# Designing a Minibinder Against a Strand-Rich Face of a Bacterial Hydroxylase-Like Domain

The target is a gamma-butyrobetaine hydroxylase-like N-terminal domain-containing protein from Verrucomicrobiota; the sequence shown may be one domain of it. The binder is a 76-residue helical minibinder. Every structure and every binding outcome described here was computed, not measured at the bench.

Target sequence: MKPTDIQIIGNEMAIKWENGDESFLSLAKLRKACPCAGCKGEMDVMGNTYKGPERPYKLTSFRIRSIKYVGGYAIQPIWEDDHSTGLYAYDYLRAVADSPGSE

Starting binder sequence: SLSPEEEEARERLGRRFIFEVVIQLKERGKELSEEEAERKVRELMDKYPRRAKKLFKSKEEAMRYLREIYRMVVSQ

The site on the target is built mostly from strands, carrying Asp5, Gln7, Ile8, Ile9, Glu12, Ala14, Ile15, Lys16, Glu22 and Phe24, with Gly10 in a loop. It mixes greasy patches (Ile9, Phe24) with acidic side chains (Asp5, Glu12, Glu22) and one lysine.

In the starting model, binder helix 1 laid Phe17 against target Ile9 and Glu20 against Gly10, while the side chain of Gln24 hydrogen-bonded to the backbone of Ile8 and Gly10. On helix 2, Leu44 touched Gln7 and Ile9, and Lys47 formed a salt bridge with Asp5. Tyr48, in the following loop, made the broadest contact, reaching from Asp5 to Phe24. On helix 3, Arg50 paired with Asp21 and Arg51 with Glu12.

## 1. Pro49Asp

This variant swapped binder Pro49 for aspartate and was predicted to be strongly deleterious, so the starting design remained the running best. Pro49 opens helix 3, between Tyr48 and Arg50, and only grazed target Lys16 and Glu22. With aspartate there, the model no longer placed the binder reliably. So slight a contact does not explain so large a loss; perhaps proline's stiffening of the backbone mattered more.

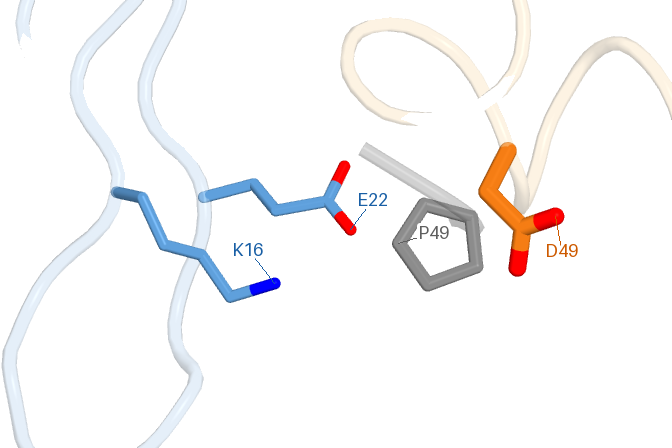
Close-up of Pro49Asp laid onto the earlier design's pose, with the old side chain gray, the new one orange and target residues Lys16 and Glu22 blue. Only one of the repeated predictions is pictured each time, with dashes for its possible hydrogen bonds; the text goes by what most predictions agree on, which may be fewer bonds.

## 2. Pro49His

Here the same proline became histidine, and the variant underperformed the running best in silico by a wide margin. The swap was dropped. Again the starting contact was marginal, and again no dependable pose emerged. Histidine is bulkier than aspartate and lacks its negative charge, but it too gives up proline's rigid ring, which may be the common factor.

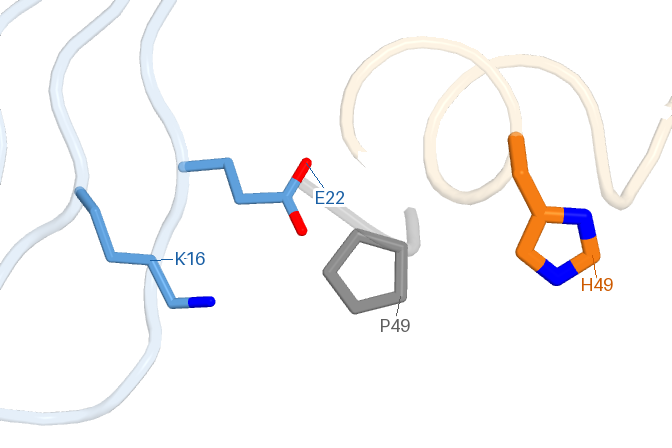
Close-up of Pro49His laid onto the earlier design's pose, with target residues Lys16 and Glu22.

## 3. Glu20His and Gln24Ile

Two helix 1 swaps were made together: Glu20 to histidine and Gln24 to isoleucine. The pair was far inferior by the score, and neither was kept. Glu20 had rested on target Gly10, while Gln24 had hydrogen-bonded to the backbone of Ile8 and Gly10 and touched Ile9. The variant had no trustworthy pose in which to look for replacements. Isoleucine's side chain cannot hydrogen-bond, a likely contributor, but the two swaps were not separated.

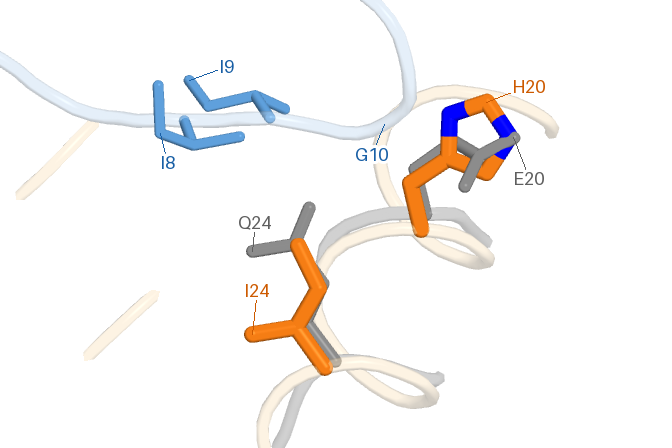
Close-up of Gln24Ile and Glu20His, with target residues Ile8, Ile9 and Gly10.

## 4. Lys47Glu and Arg51Lys

This variant combined Lys47Glu on helix 2 with Arg51Lys on helix 3. It was predicted to be highly deleterious, leaving the running best unchanged. Lys47 had paired with target Asp5, and its backbone had hydrogen-bonded to Lys16. Arg51 had bridged to Glu12, lain against Phe24 and made a backbone hydrogen bond to Glu22. The binding pose became unreliable. Glutamate would bring like charge towards Asp5, whereas lysine preserves the charge at 51; still, the pair cannot show which swap did the damage.

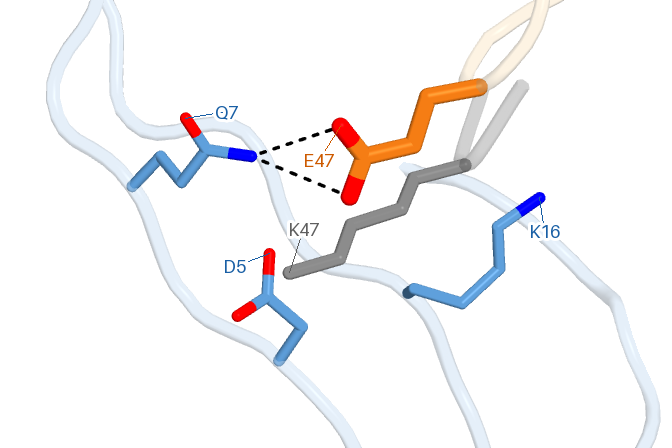
Close-up of Lys47Glu, with target residues Asp5, Gln7 and Lys16.

## 5. Phe17Asn

Swapping helix 1 Phe17 for asparagine gave a variant that was plainly inferior by the score, and phenylalanine stayed. Phe17 had packed its aromatic ring on target Ile9. The asparagine version yielded no pose firm enough to interpret. A small, polar side chain is probably a poor substitute for a large hydrophobic one against isoleucine.

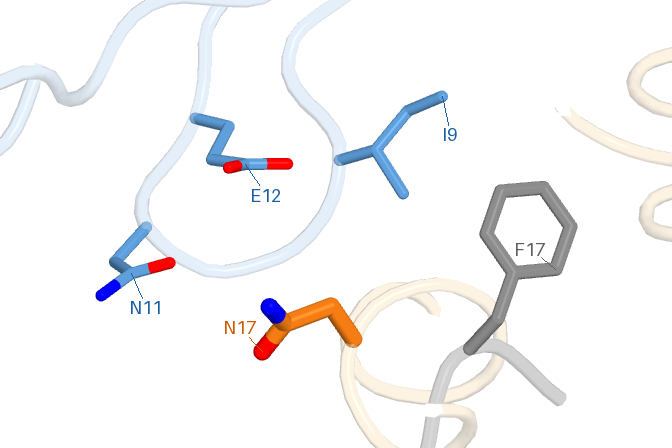
Close-up of Phe17Asn, with target residues Ile9, Asn11 and Glu12.

## 6. Val21Phe and Lys47Leu

The next variant paired Val21Phe on helix 1 with Lys47Leu on helix 2. It outperformed the running best in silico, and both swaps were carried forward. Val21 had scarcely met target Ile9; Phe21 packed on it. Leu47 gave up the salt bridge with Asp5 but still lay against that residue, and its backbone hydrogen bond to Lys16 survived. Elsewhere, Phe17 gained contact with Phe24, while Leu44 lost Gln7. The larger hydrophobic surface at 21 may have helped, though the gain belongs to the pair.

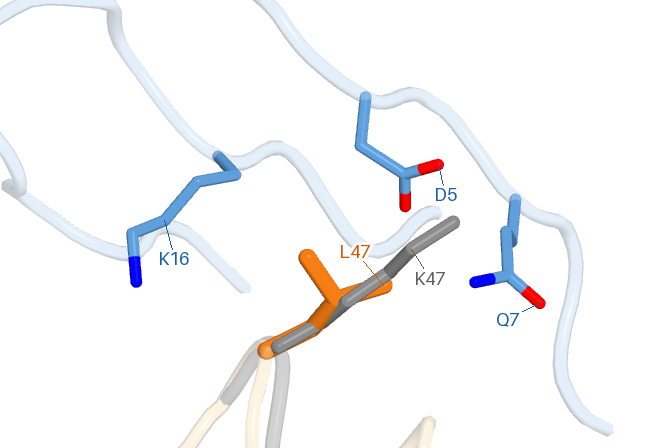
Close-up of Lys47Leu, with target residues Asp5, Gln7 and Lys16.

## 7. Leu66Ala

Helix 4 Leu66 was swapped for alanine, and the variant was superior by the score. It became the new running best, now carrying Phe21, Leu47 and Ala66. Neither the leucine nor the alanine had a steady contact with the target, so the interface does not explain the improvement.

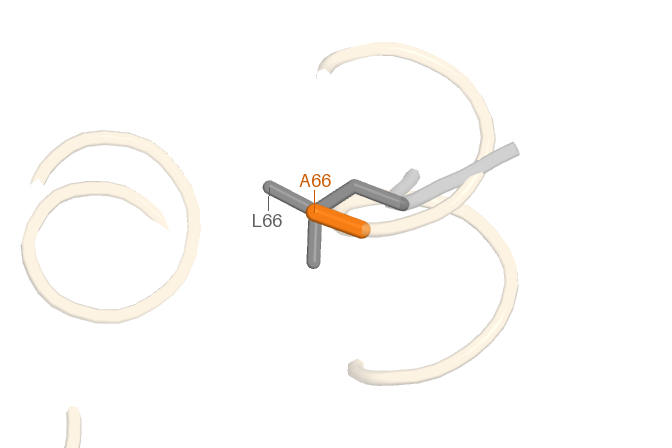
Close-up of Leu66Ala, where no target residue is close enough to be drawn.

## 8. Phe17Leu and Tyr48Asn

This double variant changed Phe17 to leucine and Tyr48 to asparagine. It fell far behind the running best in silico, and both swaps were discarded. Phe17 had packed on target Ile9 and Phe24. Tyr48 had hydrogen-bonded to Asp5 and to the backbone of Ala14 and Lys16, while covering Ala14, Ile15, Lys16, Glu22 and Phe24. No credible pose remained. Asparagine lacks tyrosine's broad aromatic ring, which may account for much of the loss, but leucine's share is unknown.

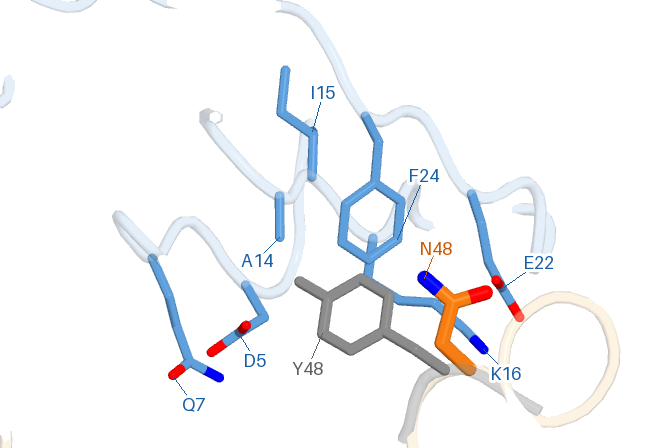
Close-up of Tyr48Asn laid onto the earlier design's pose, with target residues Asp5, Gln7, Ala14, Ile15, Lys16, Glu22 and Phe24.

## 9. Phe17Met

With methionine in place of Phe17, the variant was predicted to be neutral, and the running best kept its phenylalanine. Both side chains packed on target Ile9 and Phe24. Methionine is also long and hydrophobic, which probably explains why it could stand in for the ring.

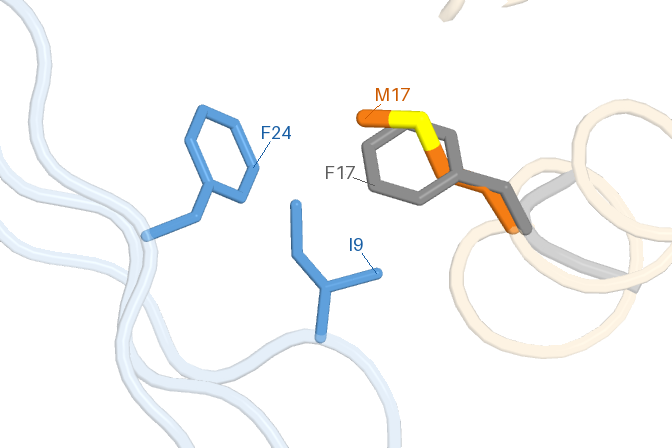
Close-up of Phe17Met, with target residues Ile9 and Phe24.

## 10. Arg51Glu

Swapping Arg51 for glutamate was predicted to be severely deleterious, and the arginine was retained. In the running best it bridged to target Glu12, packed on Phe24 and made a backbone hydrogen bond to Glu22. The glutamate variant had no well-defined placement. Reversing the charge beside acidic Glu12 would be expected to replace attraction with repulsion.

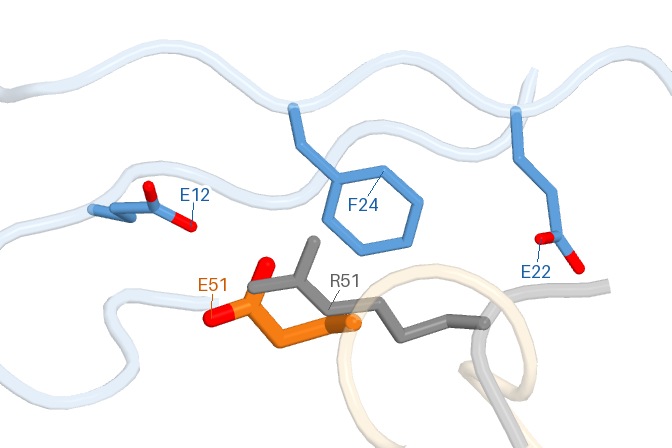
Close-up of Arg51Glu, with target residues Glu12, Glu22 and Phe24.

## 11. Phe17Asn and Tyr48Phe

Asparagine at 17 was combined with phenylalanine at 48, and the variant was vastly inferior by the score. Neither swap was carried forward. This time the contacts could be read. Asn17 kept target Ile9, lost Phe24, and gained Gly10 along with hydrogen bonds to Glu12 and the backbone of Asn11. Phe48 kept tyrosine's packing and added Gln7, but lost the hydrogen bonds to Asp5 and to the backbone of Ala14 and Lys16. Gln24 also lost its hydrogen bond to the backbone of Ile8, while Leu44 regained Gln7. Phenylalanine has no hydroxyl, a plausible part of the cost, though the effects of the two swaps remain entangled.

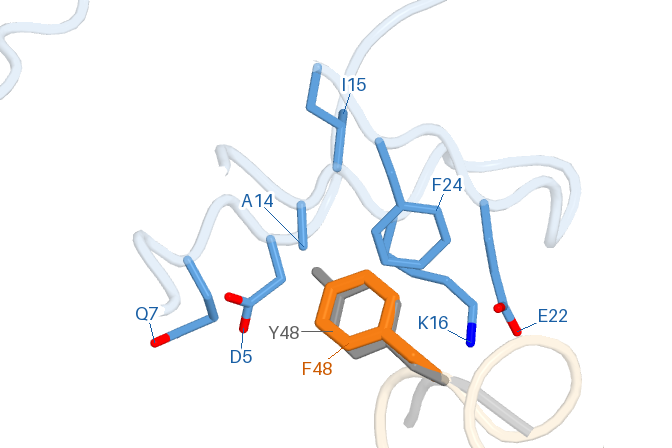
Close-up of Tyr48Phe, with target residues Asp5, Gln7, Ala14, Ile15, Lys16, Glu22 and Phe24.

## 12. Arg50Asn

Arg50Asn, on helix 3, made next to no difference by the score, and the running best kept arginine. The salt bridge to target Asp21 seen in the starting design was not part of the running best's interface. What remained was packing on Glu22 and a backbone hydrogen bond to it, and asparagine preserved both. That may be why losing the positive charge cost so little.

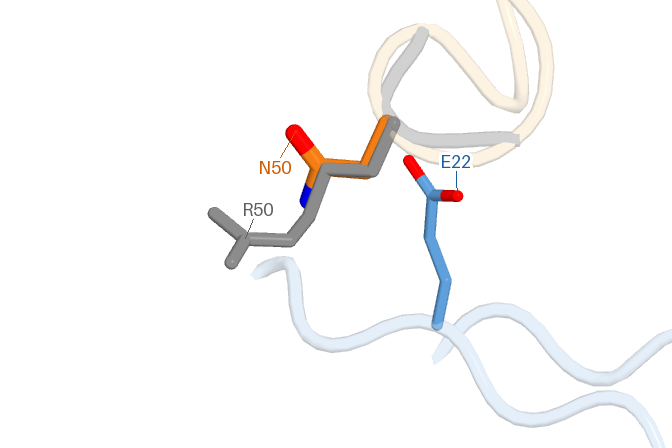
Close-up of Arg50Asn, with target residue Glu22.

## 13. Leu47Glu

At position 47, the running best's leucine was swapped for glutamate, and the variant underperformed badly in silico. Leucine stayed. Leu47 had packed on target Asp5, with its backbone hydrogen-bonded to Lys16. Glu47 gained a salt bridge with Lys16 and a hydrogen bond to Gln7, but it set like charge near Asp5. Helix 1 picked up a few contacts, while Tyr48 lost its hydrogen bonds to Asp5 and the backbone of Ala14, plus its packing on Ile15. Repulsion from Asp5 may have outweighed the new bonds.

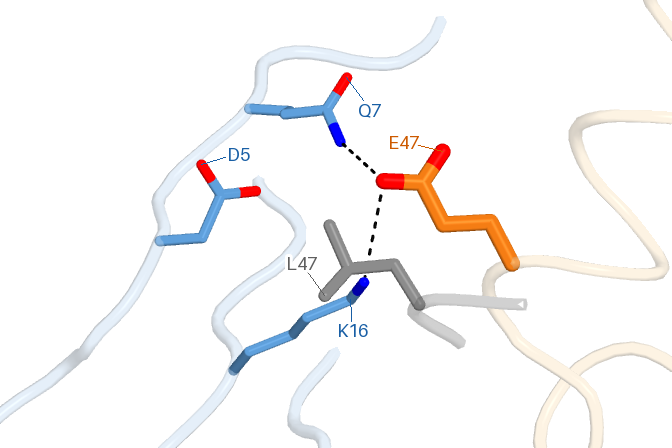
Close-up of Leu47Glu, with target residues Asp5, Gln7 and Lys16.

## 14. Phe21Leu and Gln24Leu

Two helix 1 positions became leucine together, Phe21 and Gln24. The result was predicted to be markedly deleterious, and both original residues were kept. Phe21 had packed on target Ile9, which Leu21 only skimmed. Gln24 had hydrogen-bonded to the backbone of Ile8 and Gly10; Leu24 made just a glancing contact with Ile8. Lost aromatic bulk and lost hydrogen bonding could both have contributed, in unknown proportions.

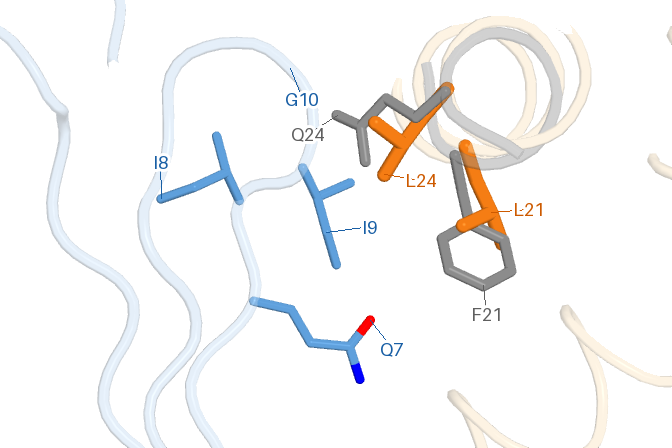
Close-up of Gln24Leu and Phe21Leu, with target residues Gln7, Ile8, Ile9 and Gly10.

## 15. Leu47Trp

Tryptophan replaced Leu47 in this variant, which was far inferior by the score, so leucine remained. On paper, Trp47 did more: it hydrogen-bonded to target Asp5, packed on both Asp5 and Lys16, and kept the backbone hydrogen bond to Lys16. Tyr48, however, lost its hydrogen bond to the backbone of Ala14. Tryptophan's bulk may have disturbed that neighbor, though the listed contacts do not fully explain so large a drop.

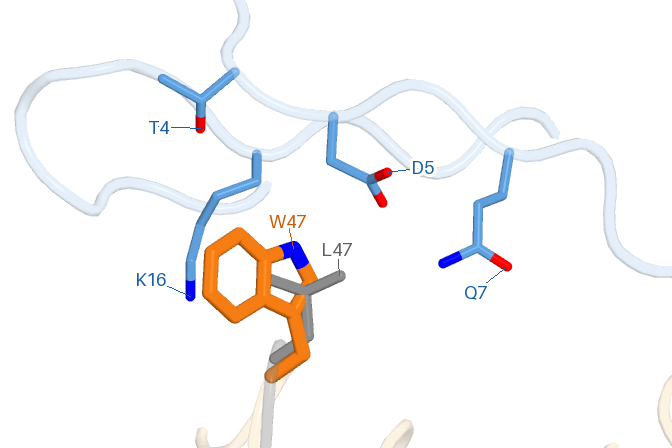
Close-up of Leu47Trp, with target residues Thr4, Asp5, Gln7 and Lys16.

## 16. Arg51Tyr

Arg51 was swapped for tyrosine, and the variant trailed the running best by a large margin in silico; arginine was kept. Tyr51 still packed on target Phe24, still made the backbone hydrogen bond to Glu22, and hydrogen-bonded to Glu12. What disappeared was the salt bridge with Glu12. Tyrosine carries no positive charge, which is the likeliest reason for the loss.

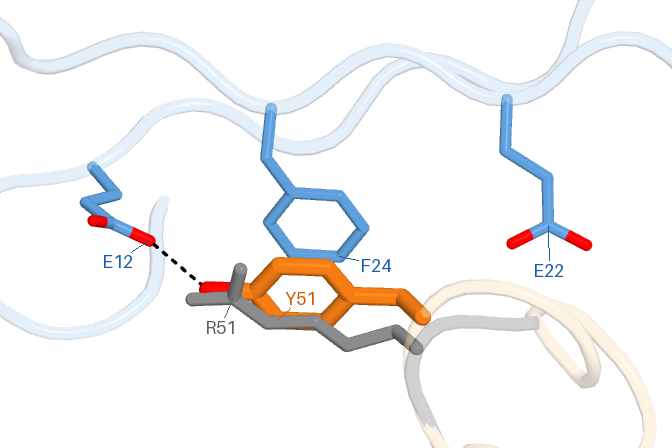
Close-up of Arg51Tyr, with target residues Glu12, Glu22 and Phe24.

## The final design

The overall best was the variant carrying Val21Phe, Lys47Leu and Leu66Ala, predicted to be far superior to the starting design, with a confidently modelled interface.

Final binder sequence: SLSPEEEEARERLGRRFIFEFVIQLKERGKELSEEEAERKVRELMDLYPRRAKKLFKSKEEAMRYAREIYRMVVSQ

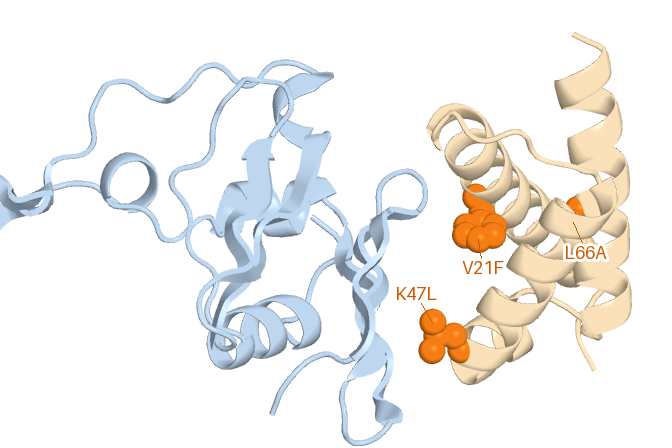
The whole final complex, with the target pale blue, the binder pale orange and the side chains that differ from the start shown as orange spheres.

## What this target wants from a binder

The predictions favor a hydrophobic helix 1 face against target Ile9 and Phe24. Position 17 wants a large nonpolar side chain: phenylalanine and methionine scored alike, asparagine did worse, and leucine was seen only in a failed pair. Phenylalanine at 21 looks favorable, but it was never tested alone. Gln24 appears useful for hydrogen bonding to the target's backbone; both nonpolar replacements failed, though always alongside another swap.

Tyr48 seems to be the central anchor, combining a broad ring with hydrogen bonds, although its replacements were also tested only in pairs. Next to it, position 47 favors a mid-sized hydrophobic residue over glutamate, which crowds Asp5 with like charge, or bulky tryptophan. Whether leucine beats the original lysine by itself is unresolved.

Arg51 should stay: its positive charge suits Glu12, and neither glutamate nor tyrosine sufficed. Arg50 is more forgiving, since asparagine was neutral. Pro49 is best left alone despite its meager contact. Finally, Leu66Ala is a reminder that a swap away from the interface can improve a prediction for reasons the contacts do not reveal.